# Nanobody variants against a Clostridium DUF5659 domain-containing protein

Target, the DUF5659 domain-containing protein from Clostridium: MTLNIFDNDVACLLLSSNINSLEFEIVKSDDNIVFFKFELDEDCYQDALKLIEKYKVGEVEVNLRKYNFNRKALLKKISRLKNAQ

Starting nanobody, numbered sequentially along its chain: QLQLQESGPGLVKPSETLSLTCTVSGGSISSSNYNWGWIRQPPGKGLEWIGDIYVGVFTKYNPSLENRVTISVDTSKNQFSLKLSSVTAADTAVYYCARSRNLDLPELLNGVRGQGTLVTVSS

This is the structural model for those sequences.
């Protein structure tokens, strides 16, 4: 199942969660928008949606060191992709 | 009063792209608590969820359609759109745009929706 994430904070949240085996690619669209295409099995897809619901209401918890590490790595990858010709 | 109105061509040729726009009035599509999406009803059949968007955060699509569907947003016009590529006669349906508070199909079906627009795929 495909979940396309445009929000960097939400993408980083998913990567820093306890959801195992998250496979994704960073996609640059024709209008130069960068987003995260997650390919998830049904159980992981439902877990991701539940985590996003907690994010919406300000009730999500995340390991701060893991989140900060993943955020730095993610933003570096995005910057390289947007600077590519 | 929140209102949703579908617009677009009522006739599309096979293999071409079906393109619809939903115009929202009486509220903002950037409101933080709602998803905006598309459902359809083929003649004589039940309602089928196509996909929805939480503006600025994510999109999700029906797995049976995901390789042919794109949902996009224009916040400056308070509009969101559907593109369904490579259409066949099976894509003939009444198409509705809708608003939902949650990420699941039952909430999208029970939310606020437009009047619907018939799109016929015919050669």
């Amino acid at each position: 199942m495909t979940l396309n994430i445009f929000d960097n904070d939400v993408a980083c949240l998913l990567l820093s969660s306890n959801i195992n085996s998250l496979e994704f690619e960073i996609v640059k669209s024709d209008d130069n928008i960068v987003f995260f295409k997650f390919e998830l099995d049904e159980d992981c897809y439902q877990d991701a949606l539940k985590l996003i619901e907690k994010y919406k209401v300000g009730e999500v918890e995340v390991n701060l060191r893991k989140y900060n590490f993943n955020r730095k790595a993610l933003l570096k990858k995005i910057s390289r992709l947007k600077n590519a010709q | 009063q929140l209102q949703l109105q579908e617009s677009g061509p009522g006739l599309v040729k096979p293999s071409e792209t079906l393109s619809l726009t939903c115009t929202v009035s009486g509220g903002s599509i950037s409101s933080s608590n709602y998803n905006w999406g598309w459902i359809r009803q083929p003649p004589g059949k039940g309602l089928e969820w196509i996909g929805d968007i939480y503006v600025g955060v994510f999109t999700k699509y029906n797995p049976s359609l995901e390789n042919r569907v794109t949902i996009s947003v224009d916040t400056s016009k308070n509009q969101f759109s559907l593109k369904l590529s490579s259409v066949t006669a099976a894509d003939t349906a009444v198409y509705y745009c809708a608003r939902s508070r949650n990420l699941d199909l039952p909430e999208l079906l029970n939310g606020v929706r437009g009047q619907g627009t018939l799109v016929t795929v015919s050669s």

All structures and binding outcomes were computed rather than measured, and reflect how a structure prediction model rated each variant's interface.

## N102G

The change N102G, in the nanobody's CDR3, was disfavored by the calculation. It removed an amide side chain and gave the loop more freedom. Neither the starting nanobody nor this design could be placed reliably on the target, so no particular contact explained the loss. The starting sequence remained the parent.

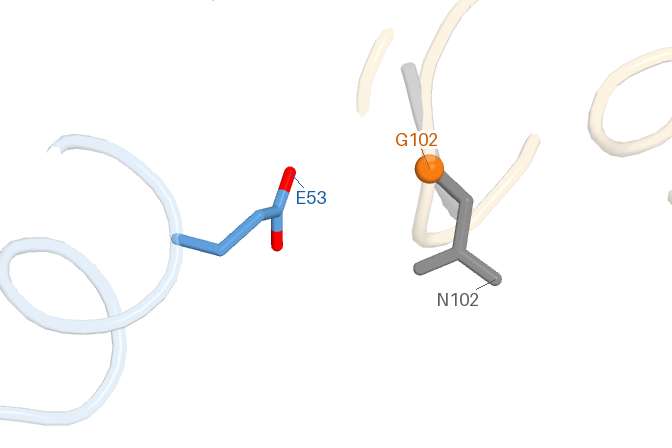
Binder change N102G near target E53, with the old side chain in gray, the new one in orange and the target residue in blue. The close-ups each come from a single predicted structure, whose polar contacts are dashed; the description keeps to bonds found in a majority of the models.

## Y54L

Predicted binding was about the same with Y54L, in CDR2. The parent's tyrosine had no dependable contacts to compare, whereas the new leucine rested against target K56. The hydrocarbon stem of a lysine can accommodate a nonpolar neighbor, but this contact brought no clear gain, and the change was not kept.

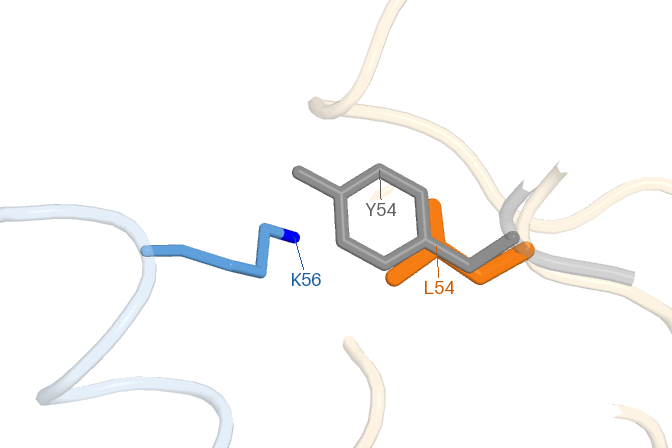
Binder change Y54L, shown with target K56.

## V57M

V57M was predicted to destabilize the complex. This CDR2 change exchanged a short, beta-branched side chain for a longer, flexible one. The binding orientation was uncertain before and after, although the result suggested that extra nonpolar bulk was not enough at this position.

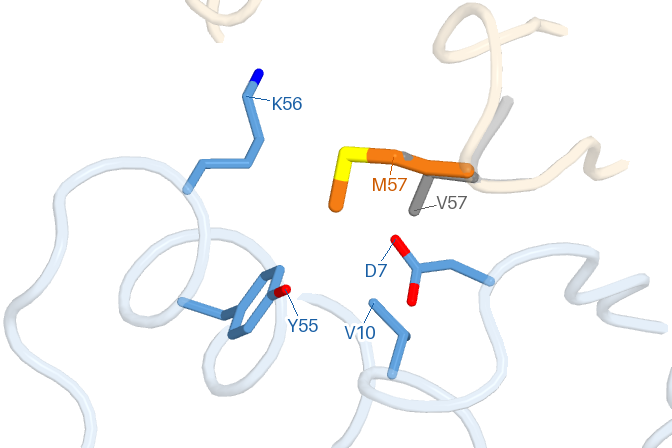
Binder change V57M, with target D7, V10, Y55 and K56.

## F58R

The design carrying F58R was expected to be a weaker binder than the parent. An aromatic ring in CDR2 gave way to a charged group, which is costly to bury without a partner. That cost may have mattered, but neither model was certain enough to show it.

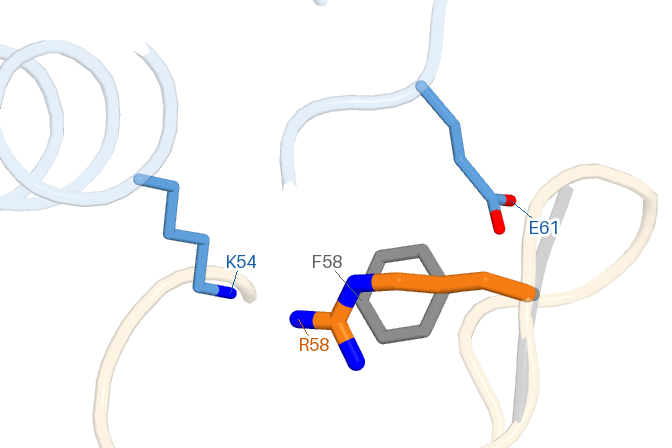
F58R with target K54 and E61, the parent binder superimposed on the new pose.

## G56K + K60A + R101Y + L103V

The calculation disfavored G56K + K60A + R101Y + L103V. In CDR2, one lysine was added and another removed, while CDR3 traded an arginine for an aromatic residue and a leucine for a shorter one. With no trustworthy interface in either model, the loss could not be assigned to any one change.

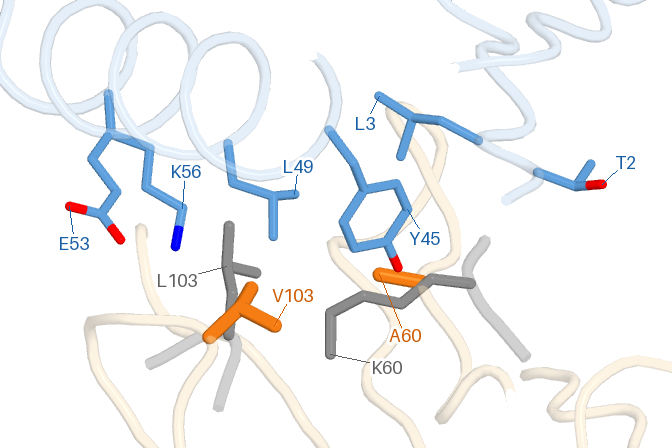
Binder changes L103V and K60A, with target T2, L3, Y45, L49, E53 and K56.

## G56K + F58W + Y61R + L103G

Predicted binding was weaker for G56K + F58W + Y61R + L103G. CDR2 gained two positive charges and a larger ring, and CDR3 lost a leucine side chain entirely. The nanobody's placement remained unresolved, leaving no contacts from which to separate these effects.

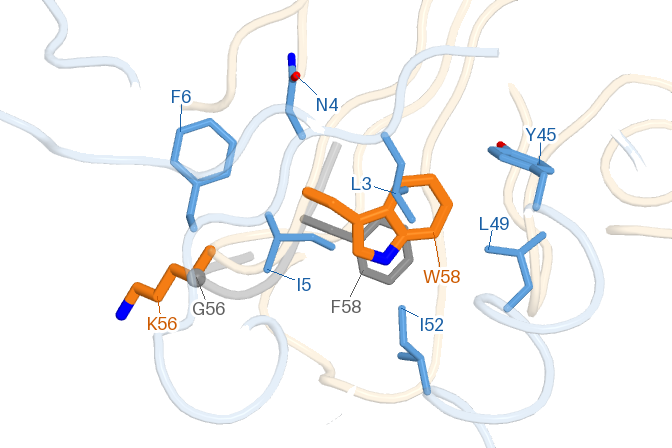
Binder changes F58W and G56K, with target L3, N4, I5, F6, Y45, L49 and I52.

## K60F

On its own, K60F was predicted to be damaging. Lysine offers a flexible hydrocarbon stem with a charged tip, whereas phenylalanine is rigid and nonpolar. This CDR2 position may have needed the flexibility or the charge, though the models were too uncertain to say which.

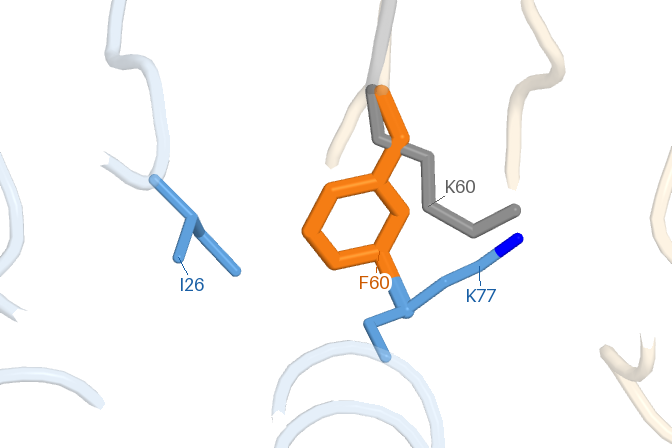
K60F with target I26 and K77, the parent binder superimposed on the new pose.

## N35I + G56P + Y61L + R101T

Together, N35I + G56P + Y61L + R101T were predicted to destabilize the complex. The changes spanned all three CDRs. Replacing glycine with proline sharply restricts a backbone and could have distorted CDR2, but that change was not tested alone, and no reliable binding geometry emerged.

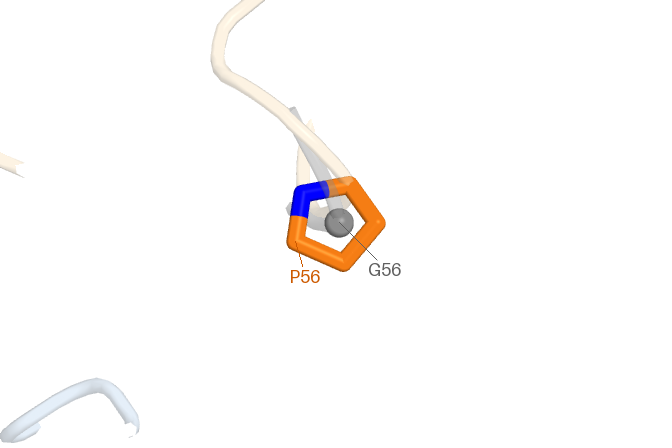
G56P with the parent binder superimposed on the new pose and no target residue near enough to draw.

## G56Y + V57Y + N102K + L103N

G56Y + V57Y + N102K + L103N gave a design expected to bind more weakly. It put two bulky rings side by side in CDR2 and made CDR3 more polar. As with the parent, its position on the target was unclear, so contacts offered no explanation.

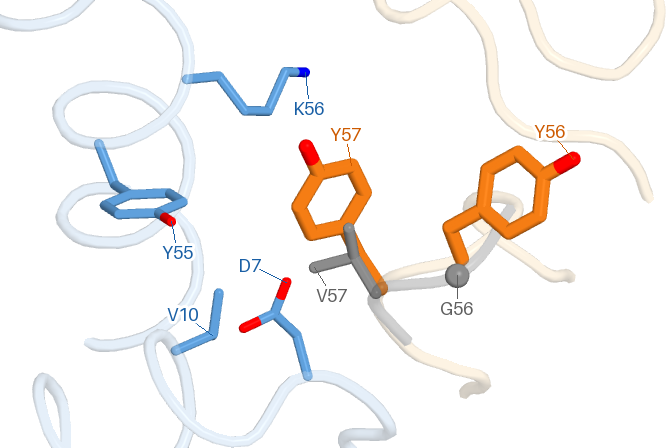
Binder changes V57Y and G56Y, with target D7, V10, Y55 and K56.

## V57Y

Tested alone, V57Y was disfavored by the calculation. No dependable contacts were available for either side chain. Taken with V57M, however, the result suggested that this CDR2 position was better served by a compact, branched residue than by a long or aromatic one.

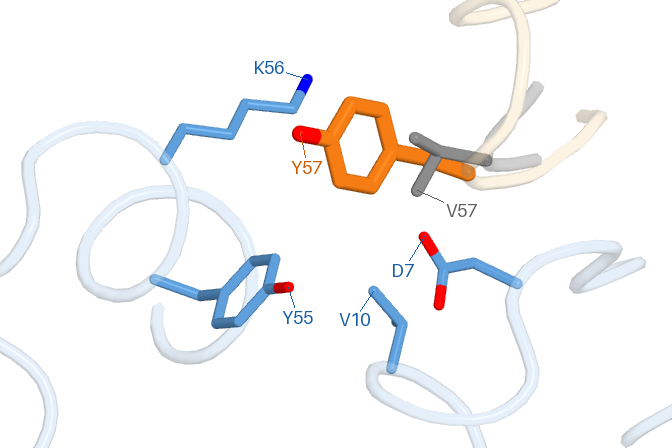
Binder change V57Y, with target D7, V10, Y55 and K56.

## L103Q

L103Q weakened predicted binding. Glutamine is close to leucine in size but ends in a polar amide, so nonpolar character may have mattered at this CDR3 position. Neither model located the nanobody well enough to confirm this. The starting sequence was still the parent.

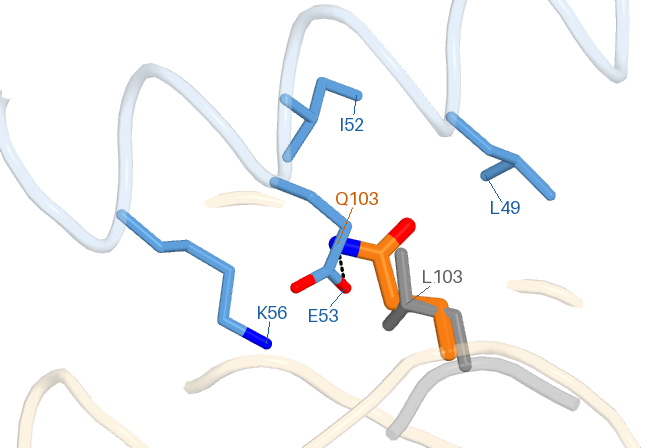
Binder change L103Q, with target L49, I52, E53 and K56.

## V57I + F58M + N102G + L105E

Predicted binding was far stronger with V57I + F58M + N102G + L105E, and this design became the parent. Where the starting nanobody had no settled orientation, this one formed a defined interface.

In CDR2, the backbone of I57 hydrogen-bonded to the backbone of target F6, and the residue lay against target D7 and V10. Binder M58 nestled among target L3, I5, L49 and I52, a nonpolar patch formed by strand and helix residues. Methionine can bend to fit such a surface in ways that a phenyl ring cannot. In CDR3, G102 only grazed target E53 and K56, and E105 made marginal contact with target Y45.

These contacts pointed toward the CDR2 pair, and N102G alone had been disfavored in the starting sequence. Even so, no design isolated the source of the gain, so the credit belonged to the four changes together.

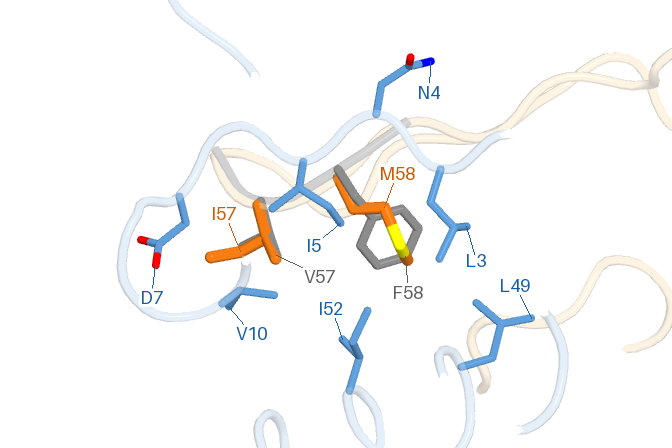
Binder changes F58M and V57I, with target L3, N4, I5, D7, V10, L49 and I52.

## Y54L

In the new parent, Y54L was predicted to be tolerated, with no clear gain or loss. Tyrosine and leucine both leaned against target K56, suggesting that this CDR2 contact required neither a ring nor a hydroxyl group. The outcome matched that in the starting sequence, and the parent kept Y54.

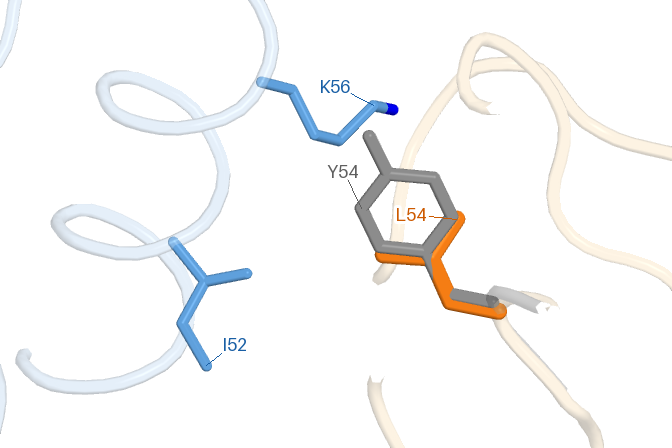
Binder change Y54L, with target I52 and K56.

## Y54F + I57L + M58L + K60N

The calculation strongly disfavored Y54F + I57L + M58L + K60N, and the parent was retained. In the parent's CDR2, Y54 met target K56, I57 bonded to the backbone of target F6, M58 occupied the nonpolar patch, and K60 lay along target L3, Y45 and L49. After the changes, the nanobody could no longer be positioned with confidence.

Three of the changes looked conservative, but leucine branches at a different carbon from isoleucine and lacks the reach of methionine. The fourth replaced the long stem of lysine with a short polar group. Any of these differences, or several together, could have spoiled the fit.

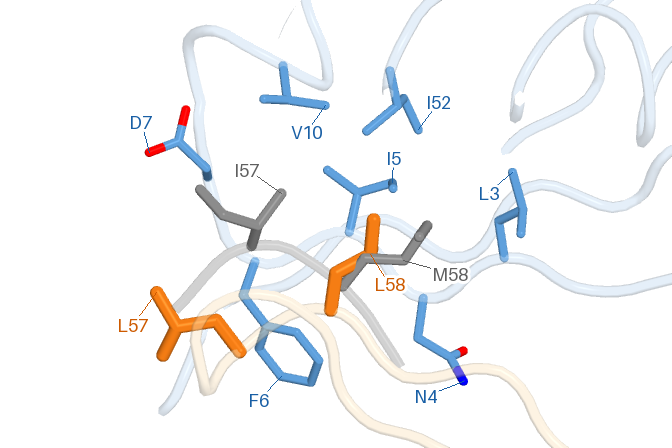
M58L and I57L with target L3, N4, I5, F6, D7, V10 and I52, the variant superimposed on the parent's pose.

## E107S

E107S was predicted to be advantageous, and the design became the parent. Neither glutamate nor serine at this CDR3 position made a consistent contact with the target, so the contacts did not explain the gain. Removing a negative charge may have altered the loop's shape or its longer-range electrostatics.

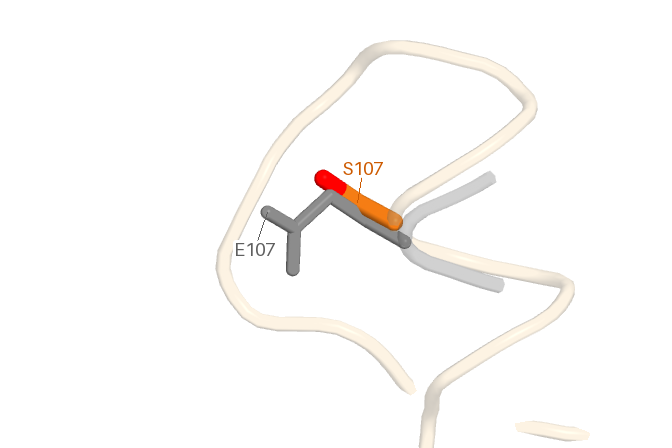
Binder change E107S, with no target residue near enough to draw.

## G56K

G56K left predicted binding essentially unchanged and was not carried forward. Glycine and lysine alike only brushed target F6 and D7, which suggested that a side chain at this CDR2 position could stay mostly exposed to solvent. The two earlier combinations containing G56K had been disfavored, but they included other changes and came from a different parent.

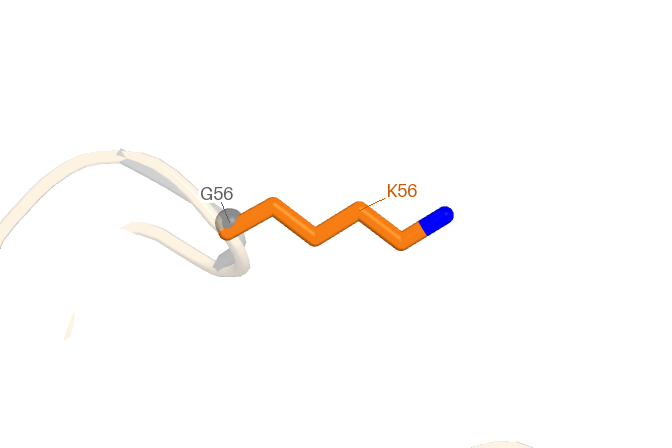
Binder change G56K, with no target residue within drawing range.

## L103H

L103H was predicted to destabilize the complex severely, so the parent kept its leucine. In CDR3, L103 had fitted against I52, E53 and K56 on a target helix and made a backbone hydrogen bond to target E53. Histidine retained contact with E53 alone and lost that bond. Its flat, polar ring probably matched the helix surface less well than leucine did, consistent with the earlier result for glutamine.

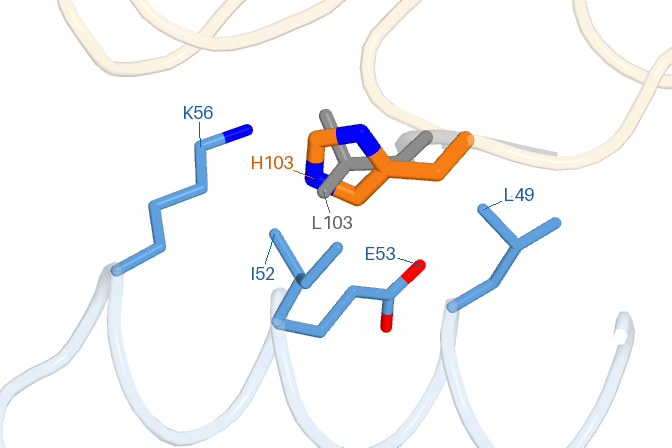
Binder change L103H, with target L49, I52, E53 and K56.

## V57I + F58M + N102G + L105E + E107S

The best design overall carried these five changes. It had a confidently modelled interface and was expected to be a far stronger binder than the starting nanobody.

Final sequence: QLQLQESGPGLVKPSETLSLTCTVSGGSISSSNYNWGWIRQPPGKGLEWIGDIYVGIMTKYNPSLENRVTISVDTSKNQFSLKLSSVTAADTAVYYCARSRGLDEPSLLNGVRGQGTLVTVSS

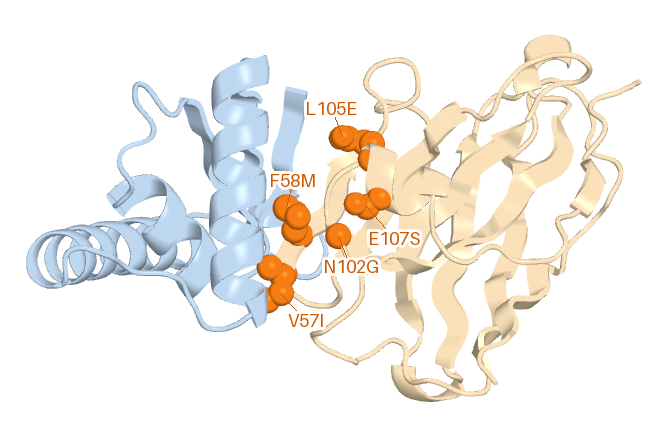
The whole final complex, with the target in pale blue, the binder in pale orange and the side chains that differ from the start as orange spheres.

## What the predictions favored against this target

The modelled interface rested largely on binder positions 57 to 60. I57 and T59 formed backbone-to-backbone hydrogen bonds with target F6 and N4, respectively. M58 covered target L3, I5 and L49, and K60 lay across target L3, Y45 and L49. The predictions appeared to favor a beta-branched nonpolar residue at 57, a flexible nonpolar one at 58 and a long-stemmed lysine at 60, although I57 and M58 were only introduced in combination and T59 was never varied.

A second group of contacts centered on the target helix bearing I52, E53 and K56. Here the predictions favored an aliphatic leucine at binder position 103, and every design that replaced it fared worse. Target K56 also took part in backbone hydrogen bonds with binder N33 and R101, and accepted either tyrosine or leucine at binder position 54. Elsewhere, binder E105 hydrogen-bonded to target Y45, and framework E66 to target T2, despite lying near the like charge of target E39. Serine was favored over glutamate at binder position 107, while position 56 tolerated lysine.

The single changes that the predictions argued against were methionine or tyrosine at 57, arginine at 58, phenylalanine at 60, and glutamine or histidine at 103. Glycine at 102 was also disfavored alone, though it formed part of the best design. Overall, the predictions favored preserving the backbone pairing of CDR2 and the shapes of the side chains around it, since even a set of mostly conservative changes there was expected to weaken binding greatly.